The target is an archaeal HTH bat-type domain-containing protein, and the sequence used here may be just one domain of it.

Target sequence: MRKVVMRWNITSIQGAKELSKILNICERIEVLAHLGVSPDGIVQLAEVKVREGHDVHELSELDSFKVMDIHEENEDGVLISLLCTHTLAKSAIELSNLHLQCPYGIDAERGMEMRISGLTGAMRRFLALLRLILPPDKVSVITMRNGVVNGWAELLTERQQEVLRFAVERGYYENNKGITIKELAEEMGISRSTFGGHLQQSEKAILTKVGHDLE

Starting binder, a 126-residue nanobody: QVQLQESGGGLVQAGGSLRLSCAASERISSNYFMGWFRQGPGKEREFAAAISSSGRVTYYADSVKGRFTISRDNDKNTVYLQMNSLKPDDTAVYYCAAIKFQKPKDFTPSYPDAYWGQGTQVTVSS

Here is the predicted structure of the unmutated complex.
Amino acid sequence: MRKVVMRWNITSIQGAKELSKILNICERIEVLAHLGVSPDGIVQLAEVKVREGHDVHELSELDSFKVMDIHEENEDGVLISLLCTHTLAKSAIELSNLHLQCPYGIDAERGMEMRISGLTGAMRRFLALLRLILPPDKVSVITMRNGVVNGWAELLTERQQEVLRFAVERGYYENNKGITIKELAEEMGISRSTFGGHLQQSEKAILTKVGHDLE
Amino acid sequence: QVQLQESGGGLVQAGGSLRLSCAASERISSNYFMGWFRQGPGKEREFAAAISSSGRVTYYADSVKGRFTISRDNDKNTVYLQMNSLKPDDTAVYYCAAIKFQKPKDFTPSYPDAYWGQGTQVTVSS
Repeated sequence: MRKVVMRWNITSIQGAKELSKILNICERIEVLAHLGVSPDGIVQLAEVKVREGHDVHELSELDSFKVMDIHEENEDGVLISLLCTHTLAKSAIELSNLHLQCPYGIDAERGMEMRISGLTGAMRRFLALLRLILPPDKVSVITMRNGVVNGWAELLTERQQEVLRFAVERGYYENNKGITIKELAEEMGISRSTFGGHLQQSEKAILTKVGHDLE
Repeated sequence: QVQLQESGGGLVQAGGSLRLSCAASERISSNYFMGWFRQGPGKEREFAAAISSSGRVTYYADSVKGRFTISRDNDKNTVYLQMNSLKPDDTAVYYCAAIKFQKPKDFTPSYPDAYWGQGTQVTVSS
């Protein structure tokens, strides 16, 4: 089993004929869920922020998309059922050993990010096709260990992970914490300065990452 | 309560032109198509043309493609049907409609969320 995160910057999306047309219609499209698979493709539940002077029905003028239903309209966007018949979607149907994690989408300022998991053989075949049709700017393989699937293991050293895990298990971050850095360090058999240093660095790495992801 | 008002119907010679207008009493939601249906003598009401809220997406029945042009002016909440090269078979009552798009199939007059105008008569003489 492999988990892969793929990213495309705006320049790469604008170089892709079909996806550039989507960005001419929409500022943002976000697929929230897959409603089903049909012989014609994948039916997506999508939230669309349409550009001024445009409407969602323009998506049906594209070769690979058809608006199937419009559920809601509000200031944040239009919620639709969107049939995707793109070659990549059809390939994902044929490769039933792949799972594309929702949500995913295209944003005119942030580009596109997709998270896919699956068996190594299916993943390799899909990535080979993807490199021909819509090559990603960045591909990151996420190592799965004991079911952890957020990639935070790469942010922290093994020692930092151990220190953080221990602090959490002992309730250090609870509202009414009763345990101190000194007590945690004593329980681990290391100095207060060593424990505190590792904990501070782990907090810094995680919070910095979270802060950048919120942008 | 959206009100649709057609105008511009009348009598015209075959080969002539006519422009229909449909004014809406208020702005219509972007998930509606505005369009025209027609009902000829002894015939069922049939689709003629539709236009999306932005004006960028249009649909035409095969019988009018190339001869009719649908357009809109959103500042006036008005939709137009320019009818050229008119034939006696184009004689009908023309109805303006606002249709909530719910399926990818052809438009039908039985859509449950449609608003209808009262119709305007177009007669094409030979």

The site spans target residues G53 to E73, mixing acidic side chains with histidines and hydrophobic strand residues. All three of the nanobody's binding loops, CDR1, CDR2 and CDR3, touch it. Numbering is sequential along each chain and follows no antibody scheme. Every structure and binding effect here is computed; none was measured in a lab.

What does N31→Y/F33→T/S52→V do to the starting nanobody?

Prediction: The variant is expected to be a much weaker binder. Originally, N31 rests against target I70, F33 meets target H57, and S52 hydrogen-bonds to target D55. With all three replaced, no reliable binding pose emerges.

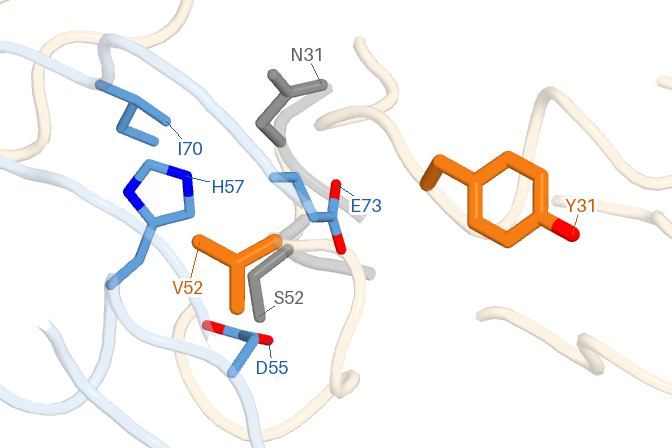
N31→Y/S52→V overlaid on the earlier pose, with old side chains gray, new ones orange, and target D55, H57, I70 and E73 blue. Only one of the repeated predictions is pictured each time, with dashes for its possible hydrogen bonds; only those that persist from model to model count as bonds in the text.

What about N31→S alone?

Prediction: Predicted binding is stronger, and the mutation is kept. The smaller serine still touches target I70, while the backbones of binder S30 and S31 gain hydrogen bonds to target E73. Less bulk may let CDR1 settle against that carboxylate.

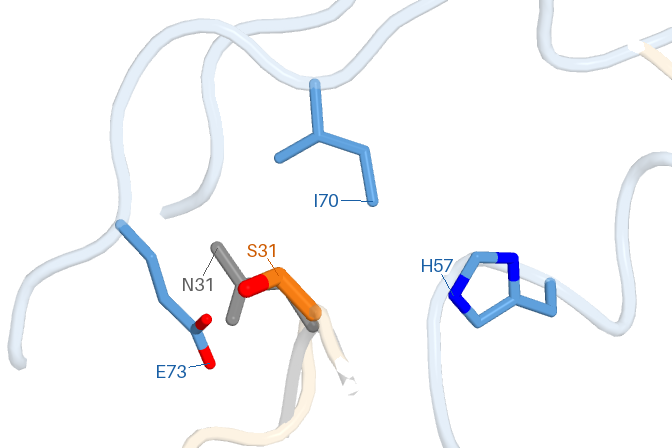
N31→S beside target H57, I70 and E73.

How does R56→N/V57→Q/Q102→L compare with the best design so far?

Prediction: Predicted binding is much weaker, with no dependable pose. In CDR2, R56 had hydrogen-bonded to the target's G53 backbone and lain against its H54 and E58, while V57 touched its E58 and E61. Q102 only grazed target M68, so the CDR2 mutations seem the likelier cause.

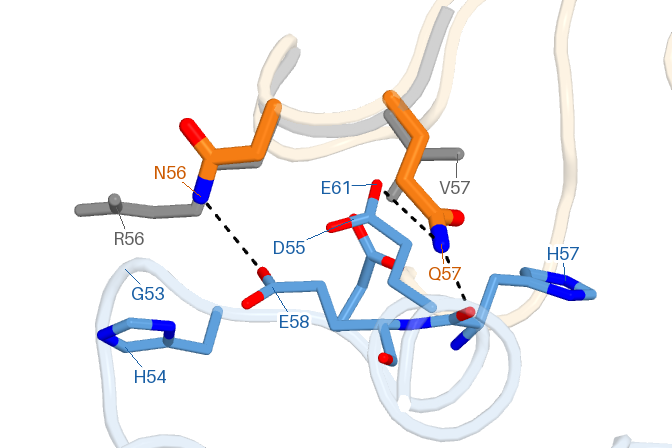
R56→N/V57→Q near target G53, H54, E58 and E61.

What happens with S53→K in CDR2?

Prediction: This is expected to be a much weaker binder. S53 only brushes target D55. Lysine could in principle pair with that acid, but the variant cannot be placed reliably, perhaps because a long side chain does not fit.

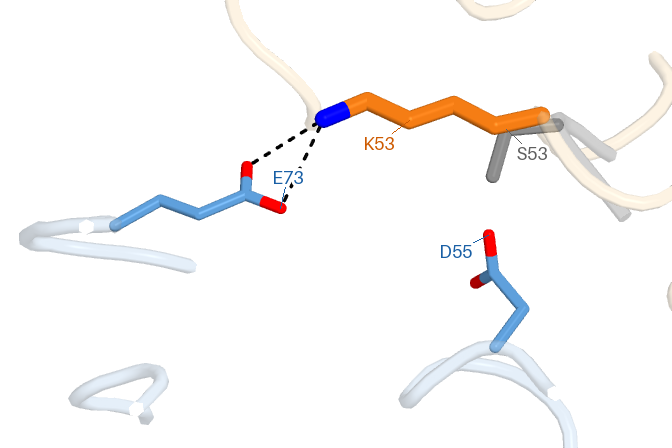
S53→K with target D55 and E73.

How does S31→D fare in CDR1?

Prediction: Predicted binding is far weaker, and the pose is uncertain. S31 had touched target I70 and offered a backbone hydrogen bond to target E73. A negative aspartate here may repel that glutamate.

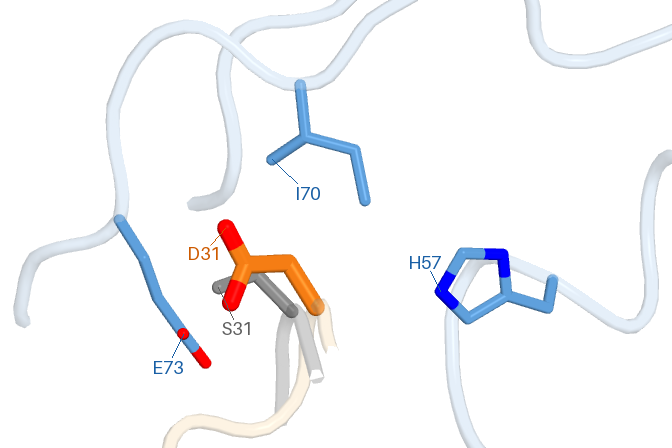
S31→D near target H57, I70 and E73.

What if two phenylalanines turn polar, as in F33→N/F101→Q?

Prediction: A much weaker binder is expected. Both rings had pressed against target H57, with F101 also reaching target V67. No convincing complex forms with the amides, which probably cannot replace those broad nonpolar surfaces.

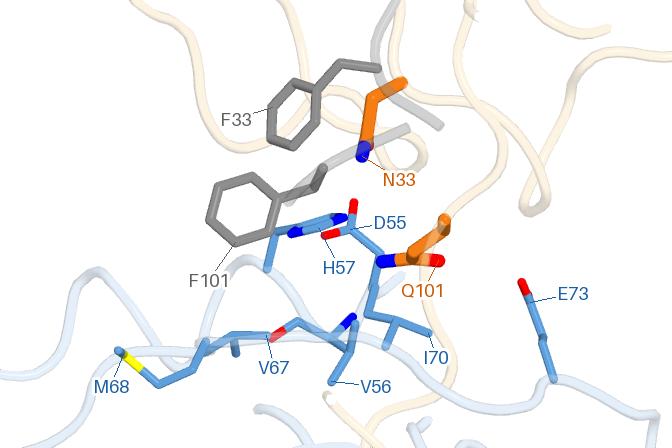
F33→N/F101→Q overlaid on the earlier pose, near target H57, V67 and M68.

Where does S52→A/S53→A/F101→I lead?

Prediction: Predicted binding is much weaker. The mutations remove two hydroxyls near target D55, including the hydrogen-bonding one on S52, and the ring against target H57 and V67. The pose is unresolved, and the effects cannot be separated.

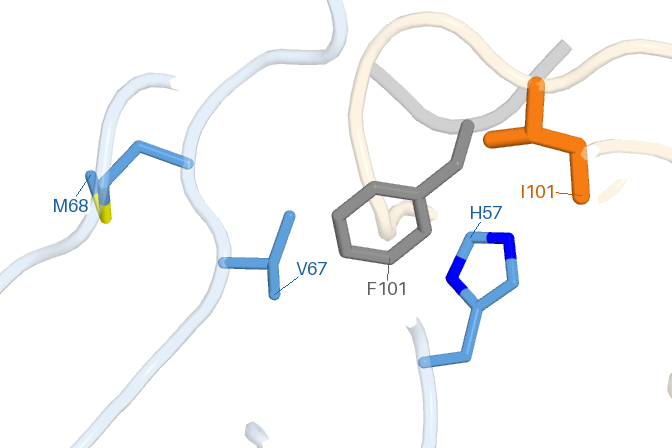
F101→I beside target H57, V67 and M68.

What comes of changing every loop with F33→V/V57→Y/P104→M?

Prediction: The result is expected to be a far weaker binder, without a trustworthy pose. F33 had met target H57, V57 target E58 and E61, and P104 target M68. Reshaping all three contacts may spoil the fit.

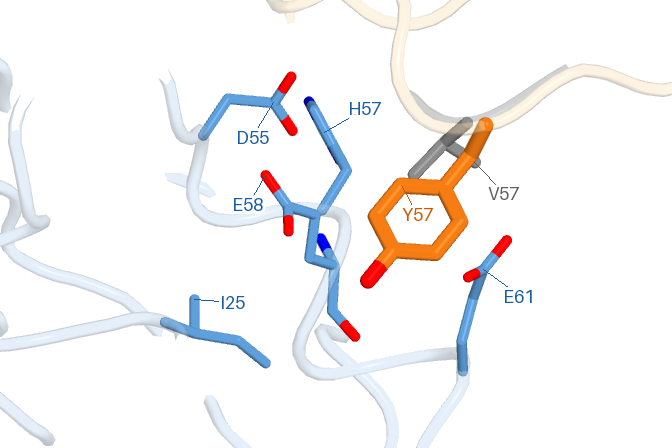
V57→Y overlaid on the earlier pose, near target D55, H57, E58 and E61.

And S31→N/V57→L?

Prediction: Predicted binding is weaker. The pose shifts: N31 adds hydrogen bonds to target D69 and the I70 backbone, and L57 lies against target D55, H57 and E58. Other gains include a salt bridge from binder K100 to target D69. However, binder S30 and S54 lose their backbone hydrogen bonds to target E73 and D55, respectively, which may matter more than the new contacts.

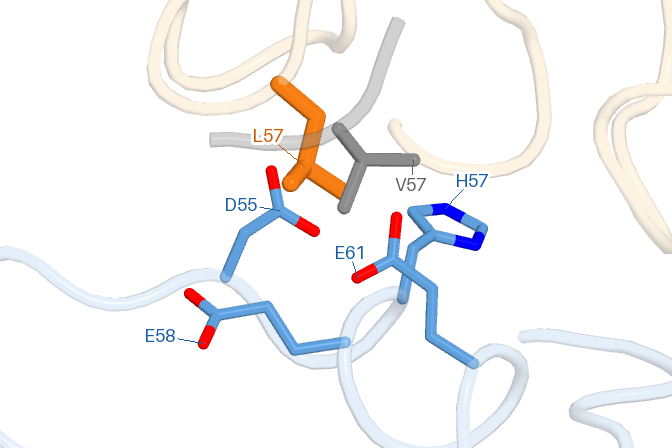
V57→L among target D55, H57, E58 and E61.

What does S52→Y/G55→D do to CDR2?

Prediction: Predicted binding is much weaker, and no clear pose remains. Tyrosine replaces the small serine that hydrogen-bonded to target D55, while aspartate replaces a glycine skimming that same acid. Crowding and charge repulsion are both plausible.

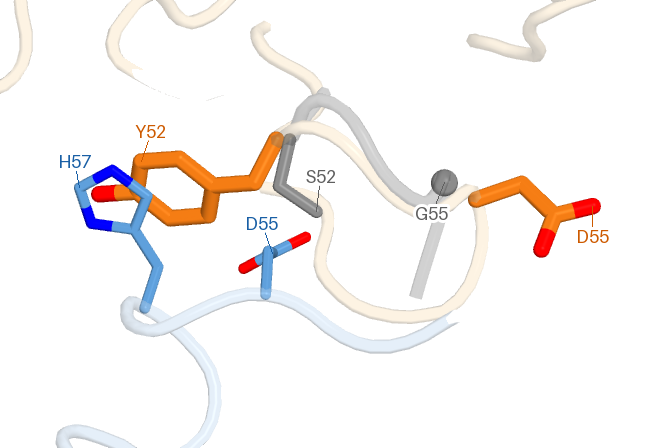
S52→Y/G55→D overlaid on the earlier pose, with target D55 and H57.

How about three larger side chains, S30→Y/V57→H/P104→W?

Prediction: This variant is expected to be a much weaker binder. S30 had held target E73 through both backbone and side chain, while V57 touched target E58 and E61, and P104 target M68. The rings may be too bulky, though there is no reliable pose to show it.

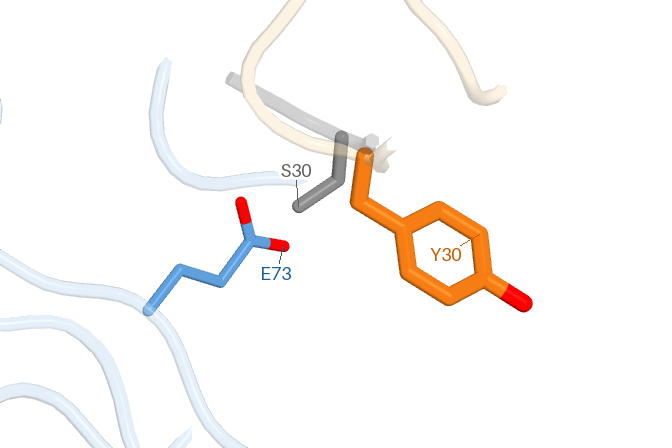
S30→Y overlaid on the earlier pose beside target E73.

What is the effect of S54→A/K103→Y?

Prediction: A stronger binder is expected, and both mutations join N31→S in the best design so far. A54 gives up a side-chain hydrogen bond to target D55 but keeps its backbone bond, and binder S53 and G55 gain hydrogen bonds to that aspartate. In CDR3, K103 only grazed target M68, whereas Y103 lies against target K66 and M68, and binder P104 loses its M68 contact. Either loop, or both, could supply the gain.

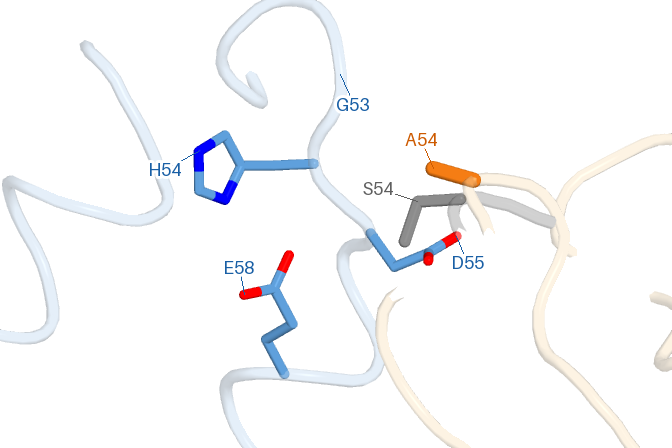
S54→A with target G53, H54, D55 and E58.

What does S29→K do in CDR1?

Prediction: Predicted binding is about the same, so the mutation is not kept. Serine and lysine both make only glancing contact with target E73, and the added charge forms no salt bridge.

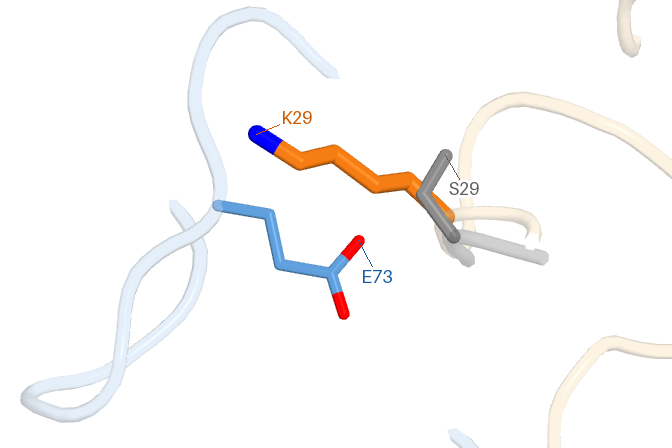
S29→K near target E73.

And a lysine in CDR2, V57→K?

Prediction: Predicted binding is far weaker, with no settled pose. By now V57 sits against target H57 and E58. Despite the nearby acids, this spot seems to suit a compact nonpolar group better than a long charged one.

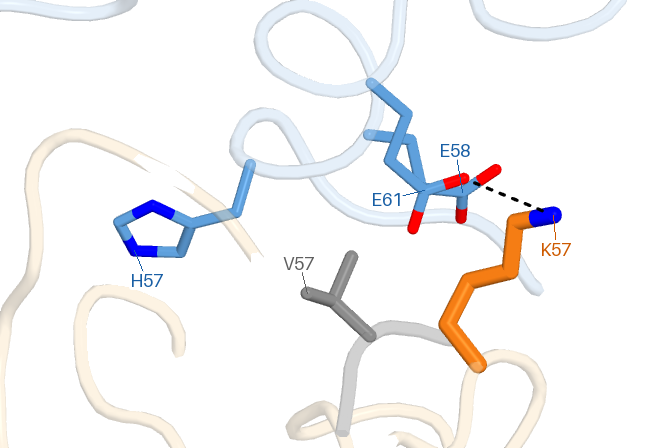
V57→K beside target H57, E58 and E61.

What happens with F33→Q by itself?

Prediction: It is expected to be a much weaker binder. The ring against target H57 is gone, and so is any dependable pose. This single mutation suggests that losing F33 also contributed to the earlier results with threonine, asparagine and valine.

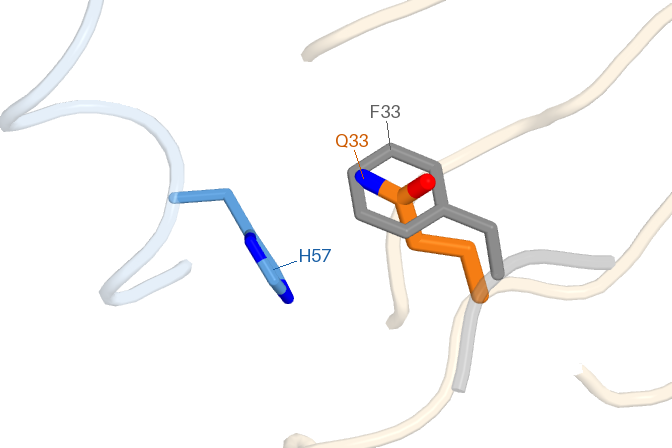
F33→Q next to target H57.

How does S29→K/S31→N/R56→K fare?

Prediction: Predicted binding is stronger, and all three are carried forward. K29 still only skims target E73, while the restored N31 rests on target I70, which S31 by now scarcely reached. K56 loses arginine's hydrogen bond to the target's G53 backbone but keeps the contacts with its H54, D55 and E58. These small differences do not clearly explain the gain, and no single mutation can take the credit.

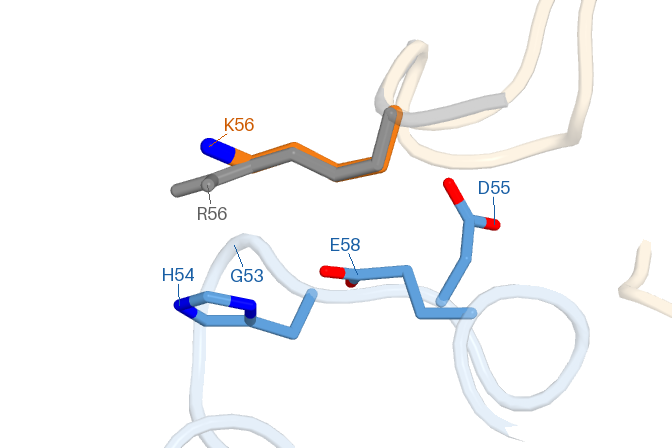
R56→K with target G53, H54, D55 and E58.

What follows from S53→T/Y103→R?

Prediction: The variant is expected to be a much weaker binder. T53 keeps the backbone hydrogen bond to target D55 but loses the side-chain one. R103 finds no lasting partner where tyrosine had covered target K66 and M68. Either loss could be responsible.

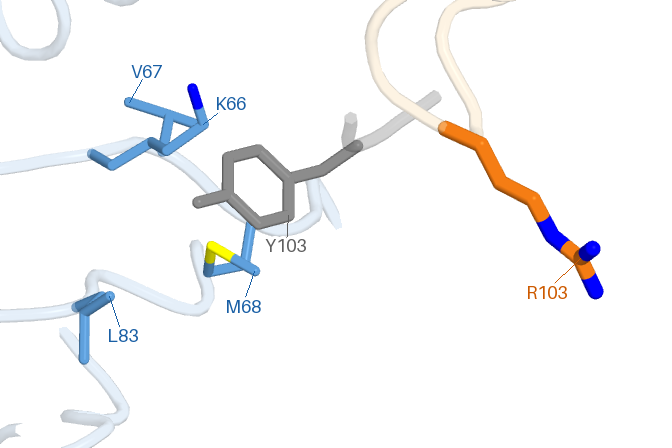
Y103→R near target K66, V67, M68 and L83.

The best design overall carries S29→K/S54→A/R56→K/K103→Y, with position 31 back to asparagine. Its predicted binding is much stronger than the starting nanobody's, and its interface is modelled with confidence.

Final sequence: QVQLQESGGGLVQAGGSLRLSCAASERIKSNYFMGWFRQGPGKEREFAAAISSAGKVTYYADSVKGRFTISRDNDKNTVYLQMNSLKPDDTAVYYCAAIKFQYPKDFTPSYPDAYWGQGTQVTVSS

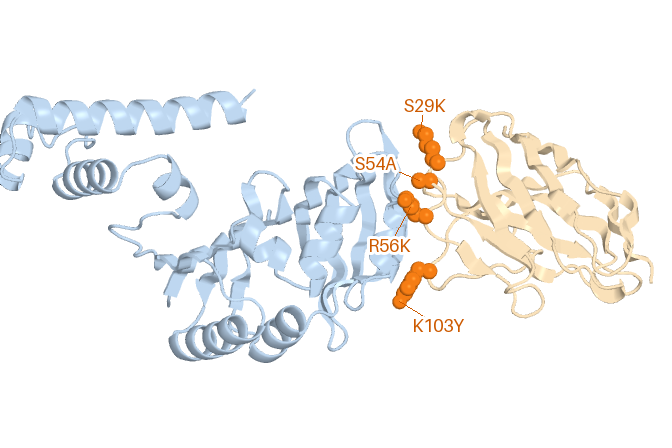
The final complex, with the target pale blue, the binder pale orange, and side chains that differ from the start as orange spheres.

The predictions favor a binder that holds two target acids with hydrogen bonds, many from its backbone. Target D55 takes them from the S52 and S53 hydroxyls and the backbone of binder residues 53 to 56, a loop that appears to need small side chains at 52 to 55. Target E73 is held by binder S30. Beside it, serine or asparagine serves at 31, depending on the surrounding sequence.

Around those anchors, the favored packing comes from F33 and F101 against target H57, Y103 across target K66 and M68, and a compact valine at binder position 57. The predictions argue against replacing those rings, crowding CDR2, or putting an acid at binder position 31. Nor does an acidic site welcome positive charge everywhere: lysine is accommodated at binder positions 29 and 56, but at 53 or 57 it makes predicted binding much weaker.